# Substitutions in a nanobody designed against glycerol-3-phosphate cytidylyltransferase

The target was a bacterial glycerol-3-phosphate cytidylyltransferase.

Target sequence: MKKIITYGTFDLLHWGHIRLLERAKELGDHLTVVLSTDEFNQLKDKKAFHNYEQRKYLLEAIKHVDKVIPETSWNQKIADIQTNQIDIFVMGDDWKGQFDFLTPYCNVCYLERTKNISTTYIKQQLAGSIET

Starting nanobody, numbered sequentially along the chain: QVQLQESGGGLVQPGGSLRLSCAASGDVSSIYLMGWYRQSPGKQRELVATIFSNGRTIHVYSVKGRFTISRENAKNAWYLQMNSLKPEDTGVYYCHAVFKTERDSWGQGTQVTVSS

Predicted complex (target, then binder):
């Protein structure tokens, strides 16, 4: 059994998120998603539209996702990999190189992101259209 | 073992500029990310900006467009350029390193005071 891990906020799920999760799952048999908590996002001055429990609920409904655990800090990845017996660490290729320090612990893979889609882009388009 | 030393703080008028430096000694190749934090009077320490080993940066909303984190590899130094300073930017500024072992280290802090 090959175990895969990936990290993110996964707010306002779109088909680019689903495609990344599908491709990550295809590298193995079990996909763990480590999901940024609201507190960790607040530390980073990042506010997701959905809170942690809503984002977790949505992720757990995706057939490619086997387990969801919290991301609470910058420095939990080695422990996550070891505790969950991870074989492959996966991130989008906009992070290429950043996580290569994890190679002593597992394989590190960067996947090409889907073009012309992001949560930031969606939020910007909606903000331009919304009146209060 | 890496030691961090901040410098460049001081007293400045509103609208002024300062450049903070964080000098690192020891094996800096072990640093995974570097950040600047600040602690205002009566408040908890908060993130200001982060720079990752791949060059990506994060700046919190309150400083976006005014502050810029950067690094100079030849000098083993990290910087926070602070422009358009406001009284609410007053506080002690700390540099923070997270290592590839996922341990961390803090500098001693440098005082920044923005007052007319």
């Amino acid at each position: 059994m090959k175990k895969i891990i990936t990290y993110g906020t996964f707010d306002l799920l779109h088909w680019g998120h689903i495609r990344l999760l599908e491709r990550a799952k295809e590298l193995g048999d079990h996909l763990t998603v480590v999901l940024s908590t609201d507190e960790f996002n607040q530390l980073k001055d990042k506010k997701a539209f959905h809170n942690y429990e809503q984002r977790k609920y949505l992720l757990e409904a995706i057939k490619h996702v086997d387990k969801v655990i919290p991301e609470t800090s910058w420095n939990q990845k080695i422990a996550d990999i070891q505790t969950n017996q991870i074989d492959i660490f996966v991130m989008g290729d906009d992070w290429k190189g950043q996580f290569d320090f994890l190679t002593p612990y597992c394989n590190v893979c960067y996947l090409e992101r889907t073009k012309n889609i992001s949560t930031t882009y969606i939020k910007q388009q909606l903000a331009g259209s919304i009146e209060t | 073992q890496v030691q961090l030393q901040e410098s460049g703080g001081g007293l400045v008028q509103p609208g002024g500029s300062l450049r903070l430096s964080c000098a690192a000694s020891g094996d800096v190749s072990s640093i995974y990310l570097m950040g600047w934090y600040r602690q205002s009077p009566g408040k908890q320490r908060e993130l200001v900006a982060t720079i990752f080993s791949n060059g990506r940066t994060i700046h919190v909303y309150s400083v976006k467009g005014r502050f810029t984190i950067s690094r100079e590899n030849a000098k083993n130094a990290w910087y926070l350029q602070m422009n358009s300073l406001k009284p609410e930017d007053t506080g002690v500024y700390y540099c923070h390193a997270v290592f590839k072992t996922e341990r961390d280290s803090w500098g001693q802090g440098t005082q920044v005071t923005v007052s007319s």

All structures and binding outcomes described here were computed by a predictive model rather than measured.

## Step 1. Leu33Met

With Leu33Met in CDR1, the nanobody was predicted to bind about as tightly as the starting design, which remained the incumbent. Both leucine and methionine rested against target Trp74, suggesting that either medium-sized hydrophobic side chain could cover the indole ring.

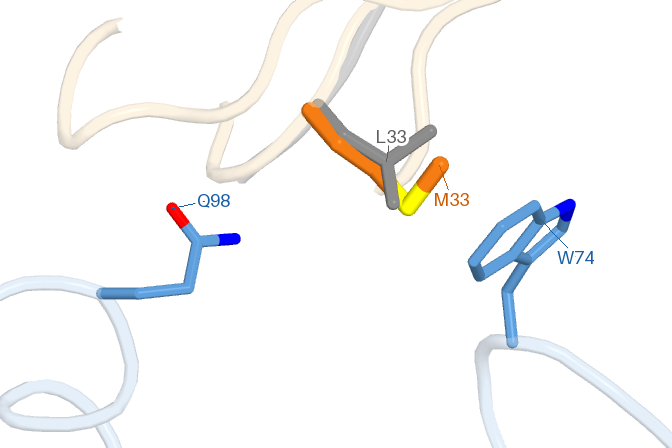
Leu33Met near target Trp74 and Gln98, with the old side chain in gray, the new one in orange and target residues in blue. Only one of the repeated predictions is pictured each time, with dashes for its possible hydrogen bonds; the description keeps to bonds found in a majority of the models.

## Step 2. Val98Phe + Lys100Phe

The CDR3 pair Val98Phe + Lys100Phe was predicted to bind far more weakly and was discarded. Binder Val98 had grazed target Asn75, while Lys100 had lain against target Phe101. The variant could not be placed reliably on the target. Two added rings may have crowded the loop, but their separate effects were unknown.

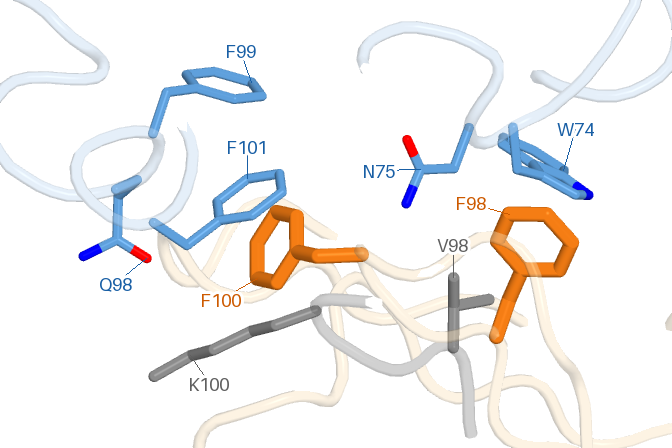
Val98Phe + Lys100Phe with target Trp74, Asn75 and Phe101.

## Step 3. Asn54Val

Asn54Val, in CDR2, gave a design predicted to bind more tightly, and it became the incumbent. Like asparagine, valine contacted target Gln98 and hydrogen-bonded to it through the backbone, but it also reached target Gly97. That bond did not require an amide side chain, and a compact nonpolar group probably fitted better against the surface left open by glycine.

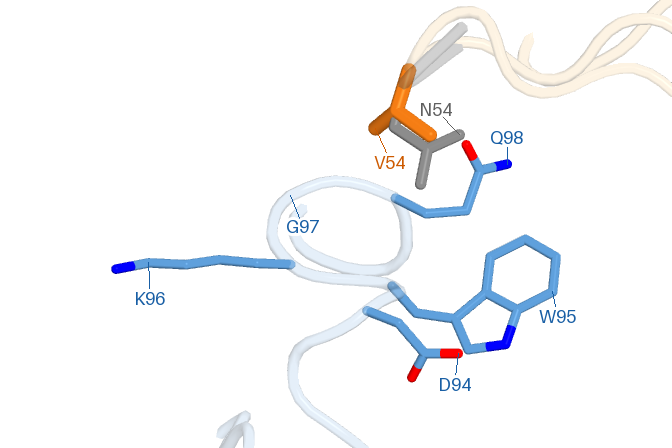
Asn54Val beside the target segment from Asp94 to Gln98.

## Step 4. Lys100Val

Predicted binding was essentially unchanged by Lys100Val in CDR3, so the incumbent kept its lysine. Valine preserved the contact with target Phe101 and added one with target Ile78. The positive charge thus seemed dispensable beside these hydrophobic residues, although the extra contact brought no evident benefit.

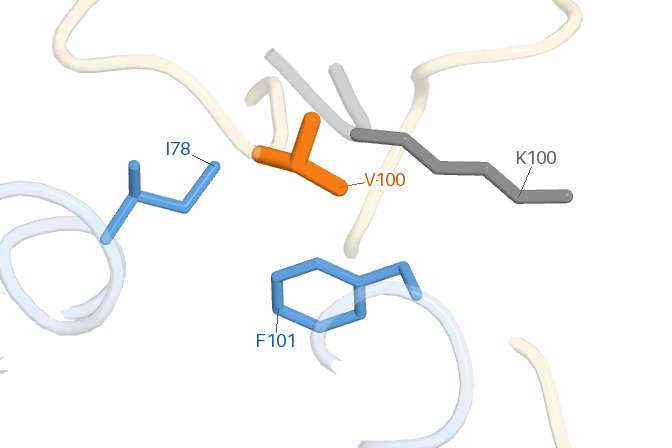
Lys100Val with target Ile78 and Phe101.

## Step 5. Leu33Tyr

The CDR1 variant Leu33Tyr was predicted to bind more weakly than the incumbent and was set aside. Tyrosine met target Trp74 just as leucine had, so the contacts did not explain the loss. Its rigid, hydroxyl-bearing ring may have suited the space less well than leucine or methionine.

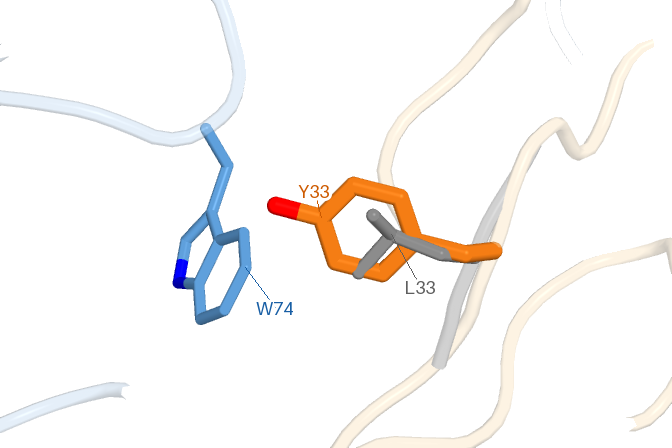
Leu33Tyr beside target Trp74.

## Step 6. Phe52Ile

After Phe52Ile in CDR2, the nanobody was predicted to bind much more weakly, and phenylalanine was retained. Its ring had nestled among target Trp74, Trp95 and Gln98, whereas isoleucine only brushed the latter two. Binder Tyr32 also lost its packing against target Gln98 and Phe99, and binder Ser53 lost its backbone hydrogen bond to Gln98. New contacts from binder Thr50 and Ile58 to target Trp74 did not compensate. The broad aromatic side chain probably filled the space by the tryptophans and helped seat the neighboring residues.

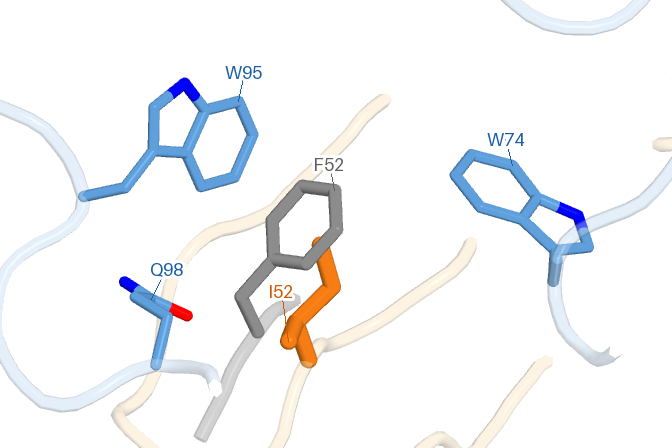
Phe52Ile with target Trp74, Trp95 and Gln98.

## Step 7. Glu102Asn

Glu102Asn in CDR3 weakened predicted binding and was not adopted. Glutamate had lain along target Asn75 to Ile78, bonding to Asn75 through its own backbone and forming hydrogen bonds with the backbone of Gln76, Lys77 and Ile78. Asparagine still touched Asn75 and Ile78 but bonded only to the Asn75 backbone. Target Gln76 to Ile78 began a helix, where exposed backbone NH groups generally favor a carboxylate. The shorter, neutral side chain probably could not cap this helix as well.

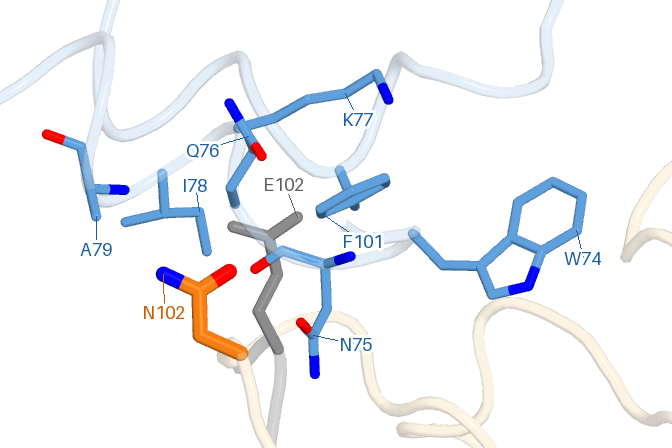
Glu102Asn with target Trp74 to Ala79 and Phe101.

## Step 8. Asp104Gly

A design carrying Asp104Gly in CDR3 was predicted to bind far more weakly, leaving the incumbent in place. Aspartate had made no consistent contact with the target, and the variant had no dependable binding pose, so contacts offered no explanation. Glycine may have loosened the loop that presented binder Glu102.

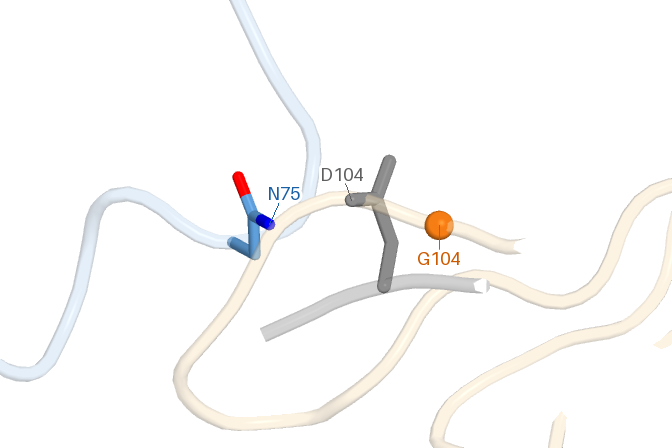
Asp104Gly with target Asn75.

## Step 9. Leu33Ser

Predicted binding fell sharply with Leu33Ser in CDR1, and the substitution was rejected. Leucine had covered target Trp74, but no reliable complex emerged with serine. Together with the methionine and tyrosine results, this suggested a need for a medium-sized nonpolar side chain, with serine too small or too polar.

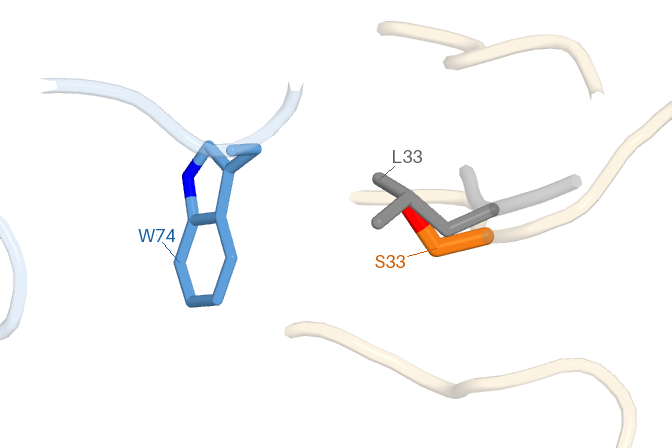
Leu33Ser with target Trp74.

## Step 10. Tyr32Val

With Tyr32Val in CDR1, the nanobody was predicted to bind more tightly, and the substitution joined Asn54Val in the incumbent. Tyrosine had spanned target Gln98, Phe99 and Phe101. Valine packed against Phe101 alone and made a backbone hydrogen bond to Gln98, a bond also seen with tyrosine in the starting design. Elsewhere, binder Ile58 gained contact with target Trp74, and binder Glu102 lost contact with target Gln76. The smaller residue may have let the interface settle more comfortably, though the contacts gave no clear cause.

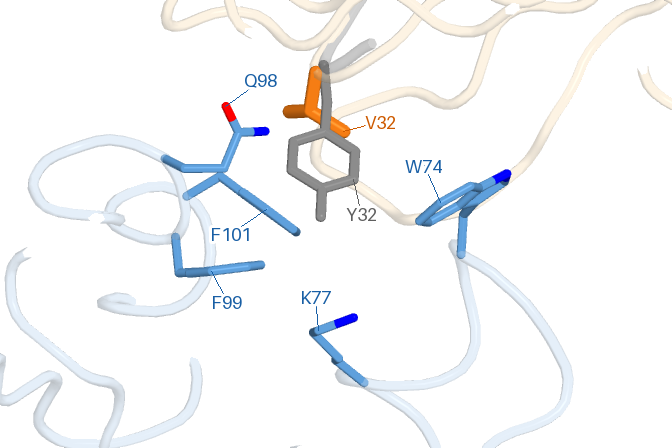
Tyr32Val with target Gln98, Phe99 and Phe101.

## Step 11. Lys100Tyr

The CDR3 substitution Lys100Tyr produced a variant predicted to bind much more weakly, which was dropped. Tyrosine kept the lysine's contact with target Phe101 and added Ile78, as valine had done without penalty. This time, however, the backbone hydrogen bond to target Asn75 passed from binder Glu102 to Arg103. Binder framework residue Leu47 also shifted from target Leu43 to Lys44, and binder Ile58 left target Trp74. The bulky ring appeared to displace the nanobody.

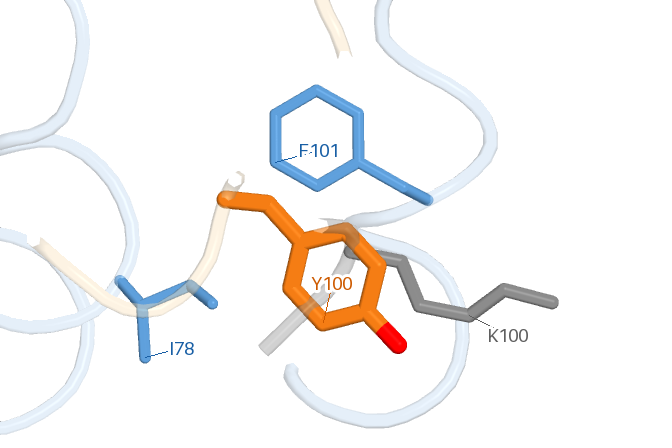
Lys100Tyr beside target Ile78 and Phe101.

## Step 12. Arg56Trp

Far weaker binding was predicted for Arg56Trp in CDR2, so arginine stayed. It had formed a salt bridge with target Asp94 while lying against target Trp95, and the variant could not be positioned with confidence. Arginine can pair with a carboxylate and stack on an indole at once. Tryptophan lacked the charge for this dual role and may also have fitted poorly.

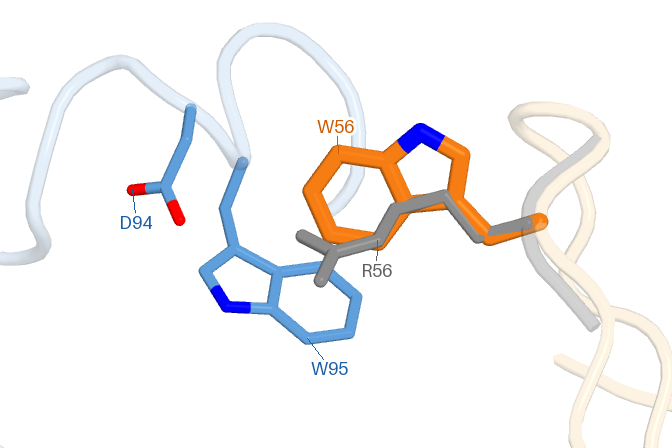
Arg56Trp, laid onto the incumbent's pose, with target Asp94 and Trp95.

## Step 13. Glu102Arg

The charge reversal Glu102Arg in CDR3 was predicted to make the nanobody bind far more weakly and was not kept. Glutamate had contacted target Asn75, Lys77, Ile78 and Phe101, with hydrogen bonds to the Lys77 and Ile78 backbone. No trustworthy pose was obtained with arginine. As a long, positively charged hydrogen-bond donor, it was probably mismatched to the start of the helix, consistent with the milder loss for neutral asparagine.

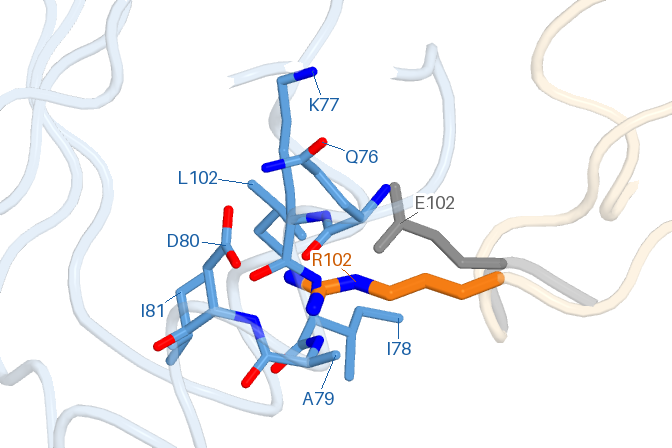
Glu102Arg, superimposed on the incumbent's pose, with target Gln76 to Ile81.

## Step 14. Val32Tyr + Lys100Trp

Combining a CDR1 reversion with a CDR3 change, Val32Tyr + Lys100Trp was predicted to bind much more weakly, and the incumbent stood. Tyrosine retained valine's contacts, added packing against target Trp74, Gln98 and Phe99, and hydrogen-bonded to target Lys77. Tryptophan reached target Ile78 as well as Phe101, and binder Leu47 gained target Lys44. However, binder Glu102 lost its hydrogen bonds to target Asn75 and Lys77, and binder Ile58 lost target Trp74. The disturbance resembled that with Lys100Tyr, hinting at crowding by the ring, but the reversion could also have contributed.

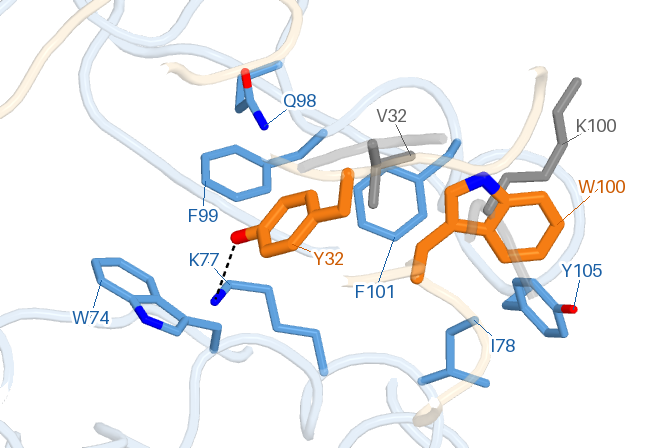
Val32Tyr + Lys100Trp with target Trp74, Lys77, Ile78, Gln98, Phe99 and Phe101.

## Step 15. Val98Leu + Lys100Val

The nanobody bearing Val98Leu + Lys100Val in CDR3 was predicted to bind more tightly and replaced the incumbent. Binder Val98 had contacted only target Asn75, whereas leucine extended to Trp74 as well. Binder Val100 maintained the contact with target Phe101, while binder Ile58 lost its contact with Trp74. Because Lys100Val alone had made little difference, leucine's longer hydrophobic reach was a plausible cause. That earlier comparison still had Tyr32 in the binder, however, so neither substitution could be credited alone.

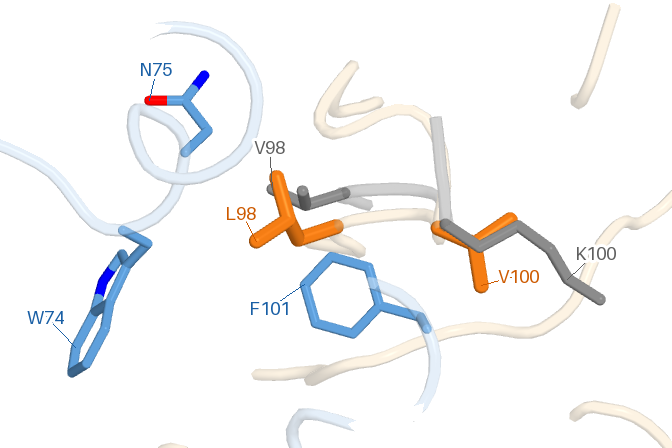
Val98Leu + Lys100Val with target Trp74, Asn75 and Phe101.

## Final design and the target's preferences

The best design carried Tyr32Val + Asn54Val + Val98Leu + Lys100Val. It was predicted to bind far more tightly than the starting nanobody, with moderate confidence in the modelled interface.

Final sequence: QVQLQESGGGLVQPGGSLRLSCAASGDVSSIVLMGWYRQSPGKQRELVATIFSVGRTIHVYSVKGRFTISRENAKNAWYLQMNSLKPEDTGVYYCHALFVTERDSWGQGTQVTVSS

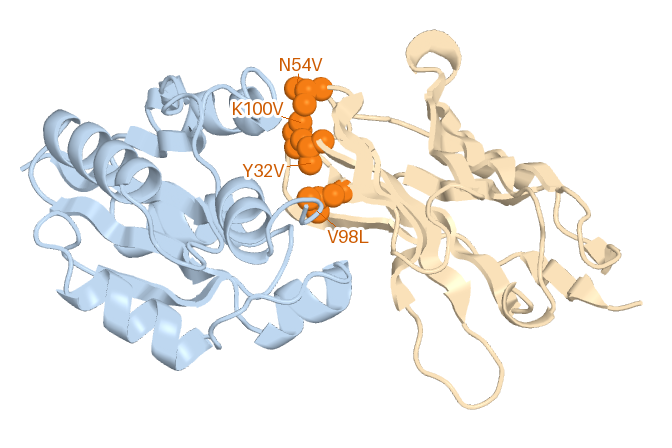
The final complex, with the target in pale blue, the binder in pale orange and side chains that differ from the start as orange spheres.

The predictions favored hydrophobic cover for target Trp74 and Trp95, supplied by an aromatic ring at binder position 52, leucine or methionine at 33, and probably leucine at 98. They also favored two charged binder residues: Arg56 against target Asp94 and Trp95, and Glu102 at the start of the helix containing target Lys77 and Ile78. Compact valines suited binder positions 32 and 54, whose backbones joined Ser53 in hydrogen bonding to target Gln98. Either valine or lysine served at binder position 100, beside target Phe101.

The predictions disfavored serine or tyrosine at binder position 33, isoleucine at 52, tryptophan at 56, loss of the carboxylate at 102 and glycine at 104. Every variant with an aromatic residue at 100 was also predicted to bind far more weakly, even when it gained contacts.